Scientist: The target is a rubrerythrin diiron-binding domain-containing protein from Cyanophyceae, possibly just one domain of it.

Target sequence: MVLLAPASPISASSRLDDRTQQAMIDAINDEYQARAFYTAVIEKYGNVRPFSNIVQAEERHAQRWYTLFARYGLSVPEDTFAGNVEAPETLQAACEMAVAAEIANVQMYDSFLEFVKEPDLRATFTQLRNVSQNNHKPAFERCVSRLAGREPGYVSIIGKGGCSRWV

Starting design, an 84-residue minibinder: QLNLGKKLTPKQLKNQIKLDQRVINALENEIKELKALLKKEKKKGSNSKKSKKKIASLKAQIKQAKKFKTQYKKKKAQAKKQLQ

Computed backbone of the complex, before any changes:
Amino acid sequence: MVLLAPASPISASSRLDDRTQQAMIDAINDEYQARAFYTAVIEKYGNVRPFSNIVQAEERHAQRWYTLFARYGLSVPEDTFAGNVEAPETLQAACEMAVAAEIANVQMYDSFLEFVKEPDLRATFTQLRNVSQNNHKPAFERCVSRLAGREPGYVSIIGKGGCSRWV
Amino acid sequence: QLNLGKKLTPKQLKNQIKLDQRVINALENEIKELKALLKKEKKKGSNSKKSKKKIASLKAQIKQAKKFKTQYKKKKAQAKKQLQ
Repeated sequence: MVLLAPASPISASSRLDDRTQQAMIDAINDEYQARAFYTAVIEKYGNVRPFSNIVQAEERHAQRWYTLFARYGLSVPEDTFAGNVEAPETLQAACEMAVAAEIANVQMYDSFLEFVKEPDLRATFTQLRNVSQNNHKPAFERCVSRLAGREPGYVSIIGKGGCSRWV
Repeated sequence: QLNLGKKLTPKQLKNQIKLDQRVINALENEIKELKALLKKEKKKGSNSKKSKKKIASLKAQIKQAKKFKTQYKKKKAQAKKQLQ
């Protein structure tokens, strides 16, 4: 995923403000959490779709953020989520949580686009937002529908989930 | 020799080395993609002002990515030396 954005805004007059730096930190941590969650699901339930496909996308998204952090001279946050996320008790619950997470992800990127000025960052947030809205969310919704008739008994989606993608 | 401004444990140094390598890998992938875009733009054979500006921009981005890659290789090497 290569963005043909304008030349880097490295000049002193274009230093990132605090909100934009925090948005970048929030975005890469979201990629870390998604990667950890999808990896935990794959470890528990096998190399199942859509998790197997989408975890590869999260790796590419993290790579994009690494290059942007280097461009802006920011220290890349350590991944504190790898190996620290538990998979839900059923695959159906995992797909339901992932739908909620993709919805929250779109909302997060839309909120960043209200204030981020830098063209390369705006292009990245827009692309990631569109991937979540138009690709990942529908894939997990199909997973939910496919499994709804297969999962006997009660499964609480709120047992691990909150309103945010990773609560 | 202690670095009083930094308190990196061996575990923290190992994590930094892994992260630096991930940044290096990402920059390598970006360079490959930029080179492919540059080759594609040159193959069009256009001499338009827009095409020349795009070629110059792609060349500048490749140069910058290579500079950052070199910086992160040095950063990784320094962390490895501290771990010894």

How does it sit?

Colleague: All the structures here are computed, and each mutation's effect is inferred from those predictions, not measured. The binder's first helix runs along target residues Q63, Y66 and T67, with a salt bridge from binder E30 to target R71 and hydrogen bonds from binder N15 and N29 to target E78 and Q63, respectively. The second helix rests against target A70 and R71, and both reach the target's N-terminal loop.

Scientist: Binder L27, in the first helix, lies against target T67. What does L27A do?

Colleague: Predicted binding is weaker, and the mutant has no reliable placement on the target. Alanine is probably too short to cover the threonine as leucine does.

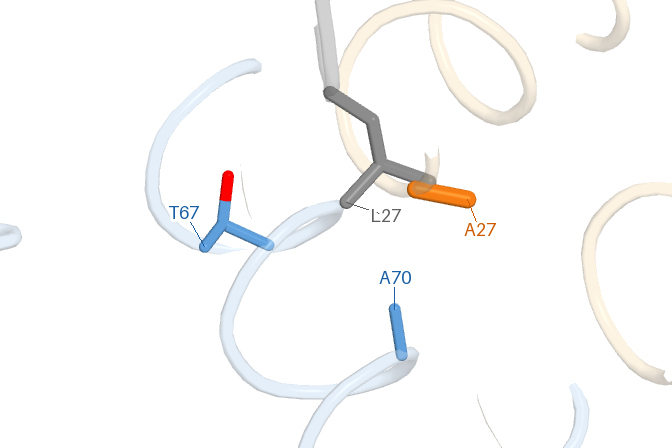
Binder L27A near target T67 and A70, with the old side chain gray, the new one orange and target residues blue. Only one of the repeated predictions is pictured each time, with dashes for its possible hydrogen bonds; only those that persist from model to model count as bonds in the text.

Scientist: Further along, binder E33 touches target V2, while L34 has no consistent partner. What about E33R with L34H?

Colleague: The pair is predicted to weaken binding, leaving the binding mode uncertain. Reversing a charge or replacing a helix-friendly leucine could each be responsible.

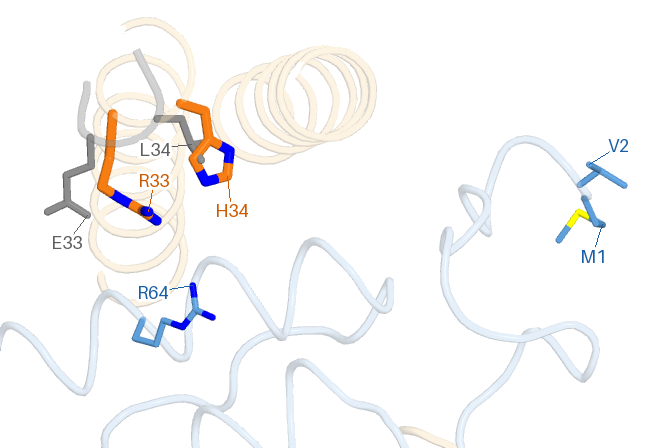
Binder E33R and L34H near target M1, V2 and R64.

Scientist: In the second helix, binder Q64 meets target I10. And Q64A?

Colleague: It is predicted to be neutral, so the parent sequence stays. The binder shifts and alanine finds no lasting contact, suggesting that touching I10 is dispensable.

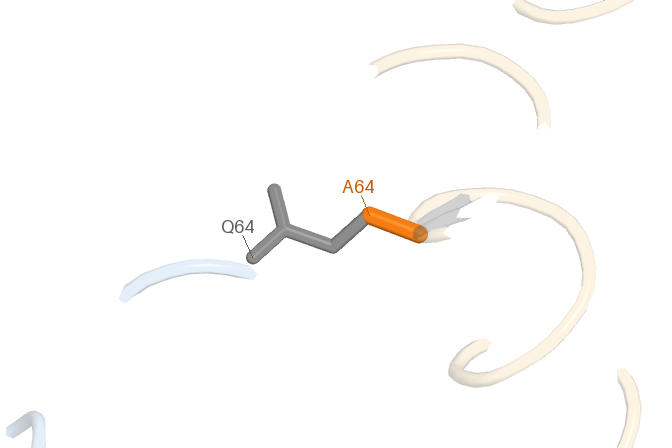
Binder Q64A, with the old binder laid onto the new pose and no target residue close enough to draw.

Scientist: Binder E30 touches target T67 besides pairing with R71, and binder Q61 only grazes target L3. How do E30Y and Q61L fare together?

Colleague: The predicted effect is strongly negative, with no trustworthy pose. Tyrosine cannot form the salt bridge, which is a likely cause, though Q61L may contribute.

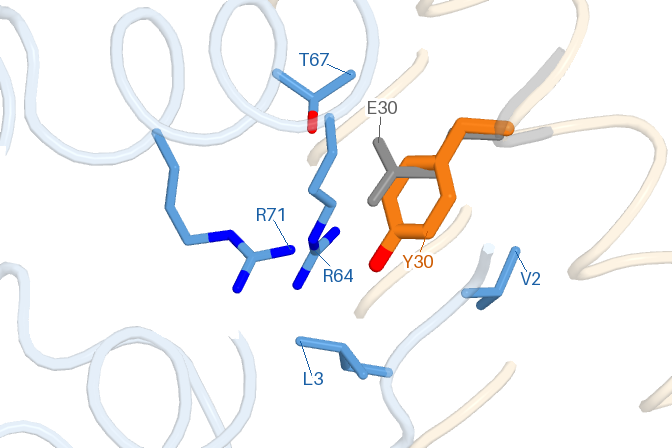
Binder E30Y, overlaid on the parent's pose, near target V2, L3, R64, T67 and R71.

Scientist: Back at binder E33, beside target V2, what about E33Y alone?

Colleague: Predicted binding is much weaker, and the mutant cannot be placed with confidence. An aromatic ring might seem to suit valine, but its bulk or the lost charge may cost more than it offers.

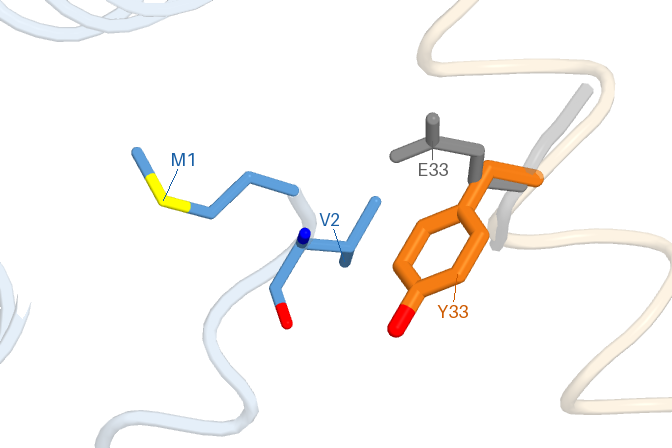
Binder E33Y, overlaid on the parent's pose, near target M1 and V2.

Scientist: Binder Q61, in the second helix, hardly reaches target L3. What does Q61Y do?

Colleague: It is predicted to strengthen binding, and this mutant becomes the parent sequence. Tyrosine lies against target A5 and P6 and hydrogen-bonds to the A5 backbone, while binder Q64 gains contact with target P9. The longer side chain seems to span the gap to that loop.

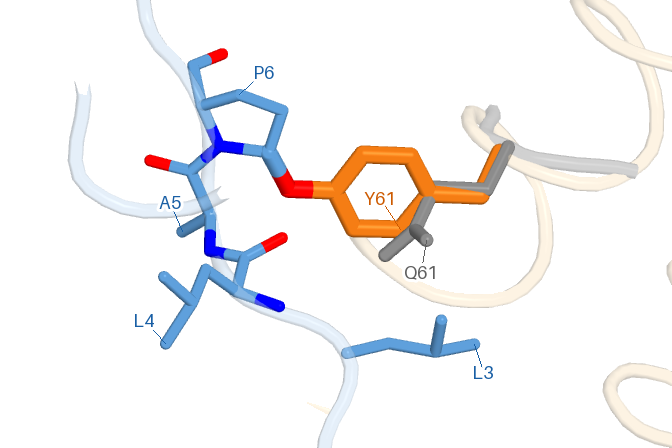
Binder Q61Y near target L3, L4, A5 and P6.

Scientist: Take binder E30 again, against target T67 and R71, and binder F68, against target A70 and R71. What about E30S with F68E?

Colleague: They are predicted to be highly deleterious, and no dependable pose emerges. Serine gives up the salt bridge, and glutamate puts a charge beside the target's nonpolar A70. Either could explain it.

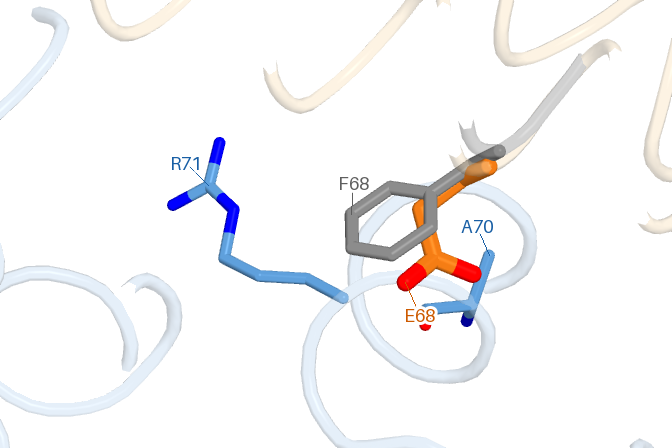
Binder F68E, overlaid on the parent's pose, near target A70 and R71.

Scientist: Binder R22, in the first helix, leans on target Y66 but sits near another positive charge, target R35. And R22W?

Colleague: Predicted binding is far weaker, with the binder's position unresolved. Tryptophan removes the repulsion, but its rigid rings may not fit beside Y66.

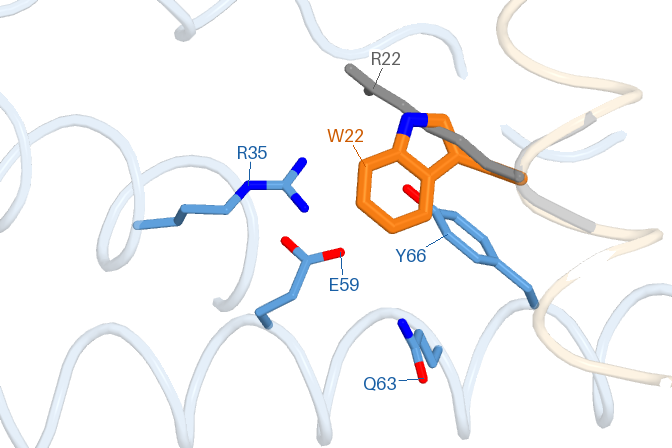
Binder R22W, overlaid on the parent's pose, near target R35, E59, Q63 and Y66.

Scientist: What about R22K, at that same spot by target Y66 and R35?

Colleague: The predicted effect is positive, so K22 joins the parent sequence. Lysine keeps the Y66 contact and, in this model, is no longer close to R35. A slimmer, flexible side chain may be easier to accommodate.

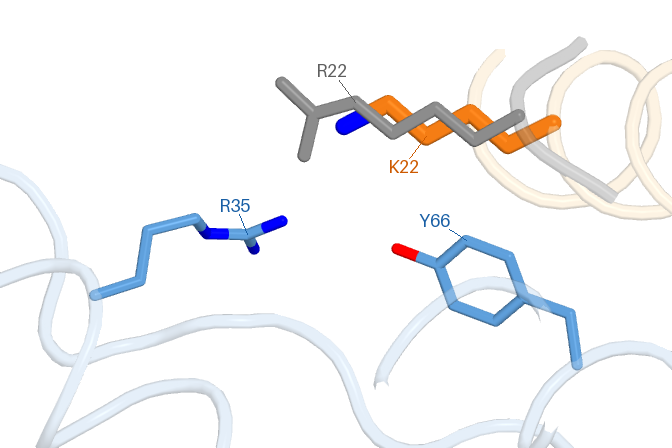
Binder R22K near target R35 and Y66.

Scientist: In the second helix, binder A56 has no regular contact, and F68 covers target A70 and R71. What do A56E and F68L do?

Colleague: Predicted binding is much stronger, and both are carried forward. L68 keeps the same partners, and E56 stays off the target. Binder Y61 now meets target R71, while binder V23 loses target Y66. Leucine may fit more snugly, or glutamate may steady this lysine-rich helix; the credit cannot be divided.

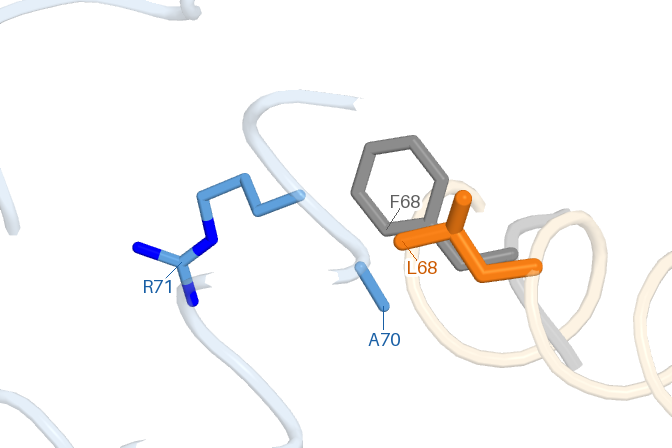
Binder F68L near target A70 and R71.

Scientist: In this parent sequence, binder K22 touches target Y66 and is again near R35, while binder L27 meets target T67. What about K22I with L27H?

Colleague: The pair is predicted to weaken binding sharply, and no convincing placement remains. Branched isoleucine lacks lysine's reach, and histidine makes a nonpolar contact more polar, so both are suspects.

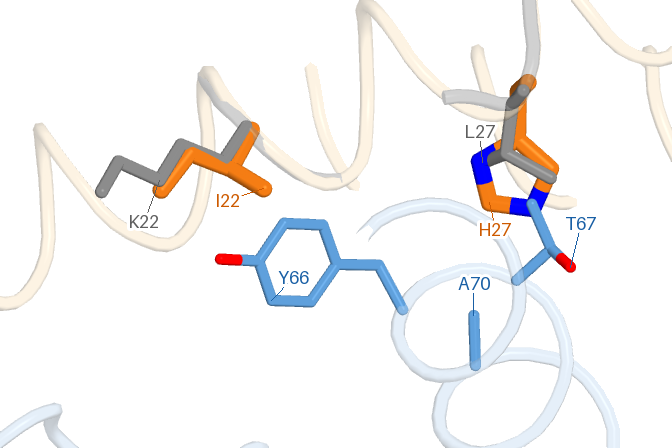
Binder K22I and L27H, overlaid on the parent's pose, near target Y66, T67 and A70.

Scientist: Binder E33 still touches target V2. How does E33A fare?

Colleague: It is predicted to be deleterious. Alanine also touches V2, so the contacts don't explain the loss. Since every replacement here removes the negative charge, that charge may matter.

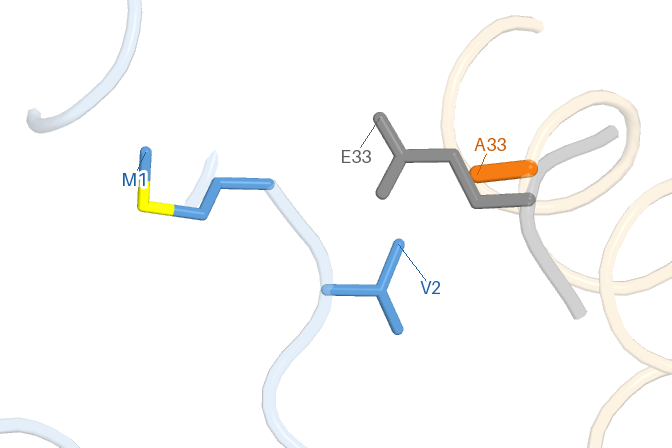
Binder E33A near target M1 and V2.

Scientist: Binder Y61 now rests against target R71. What happens on reverting it with Y61Q?

Colleague: Predicted binding is essentially unchanged, and the parent sequence keeps tyrosine. Glutamine makes no persistent contact. Tyrosine's earlier advantage seems to depend on context, as it had already left target A5 and P6.

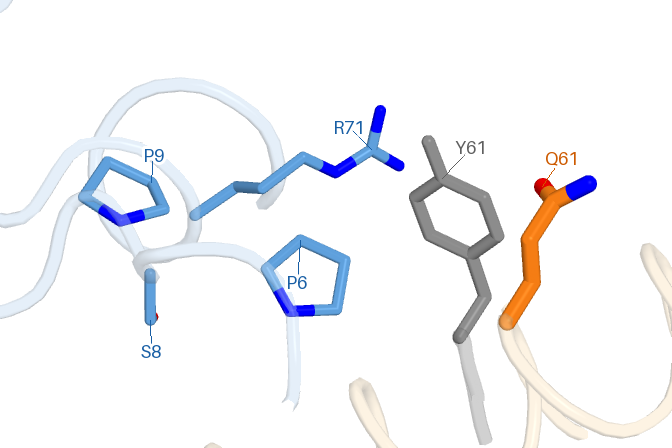
Binder Y61Q near target P6, S8, P9 and R71.

Scientist: Binder N15, in the first helix, hydrogen-bonds to target E78, and Y72, in the second, touches target A70. What about N15H with Y72I?

Colleague: The predicted effect is negative. Histidine preserves the hydrogen bond, but isoleucine loses A70. That points toward the shorter side chain at 72, without clearing N15H.

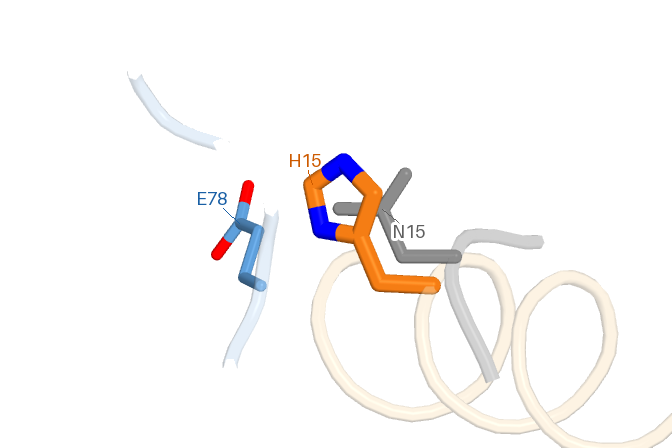
Binder N15H near target E78.

Scientist: And N15H with K22W, replacing the binder's hydrogen-bonding partner for target E78 and its lysine by target Y66 and R35?

Colleague: Together they are predicted to weaken binding greatly. The binder takes a different pose, where H15 touches E78 without the hydrogen bond and W22 touches Y66. Tryptophan's bulk is a plausible cause, given R22W, though it isn't isolated here.

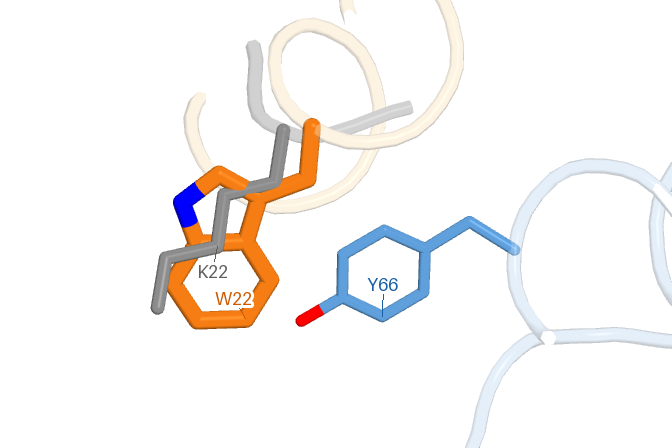
Binder K22W near target Y66.

Scientist: Which design comes out best overall?

Colleague: The one carrying R22K, A56E, Q61Y and F68L. Its predicted binding is much stronger than the starting design's, and its interface is modelled with confidence.

Final sequence: QLNLGKKLTPKQLKNQIKLDQKVINALENEIKELKALLKKEKKKGSNSKKSKKKIESLKAYIKQAKKLKTQYKKKKAQAKKQLQ

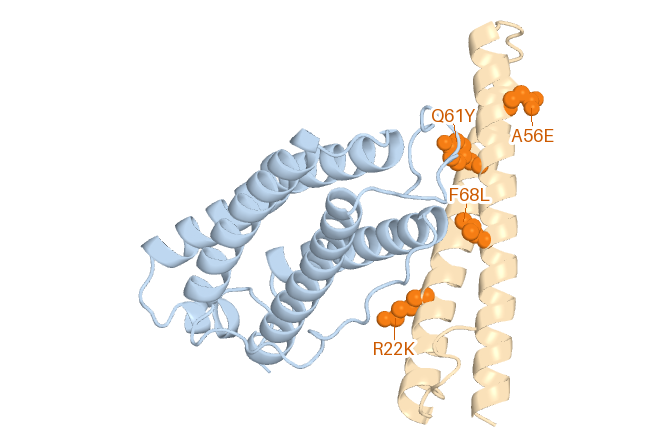
The final complex, with the target pale blue, the binder pale orange and side chains that differ from the start as orange spheres.

Scientist: So what does this target want from a binder?

Colleague: The predictions favor close coverage of the target helix from Q63 to R71. In the binder's first helix, that means slender lysine at 22 against target Y66, leucine at 27 against target T67, and glutamate at 30 pairing with target R71, though 30 only changed alongside other positions. Glutamate is also preferred at 33, by target V2. Binder N15 and N29 supply hydrogen bonds and A26 sits against the target helix, but their individual worth is untested.

In the second helix, the predictions favor leucine at 68 together with glutamate at 56, and probably a long aromatic at 72 to reach target A70. Binder positions 61 and 64 look more forgiving. They argue against tryptophan at 22, shrinking 27, giving up either glutamate at 30 or 33 and, less certainly, placing a charge at 68.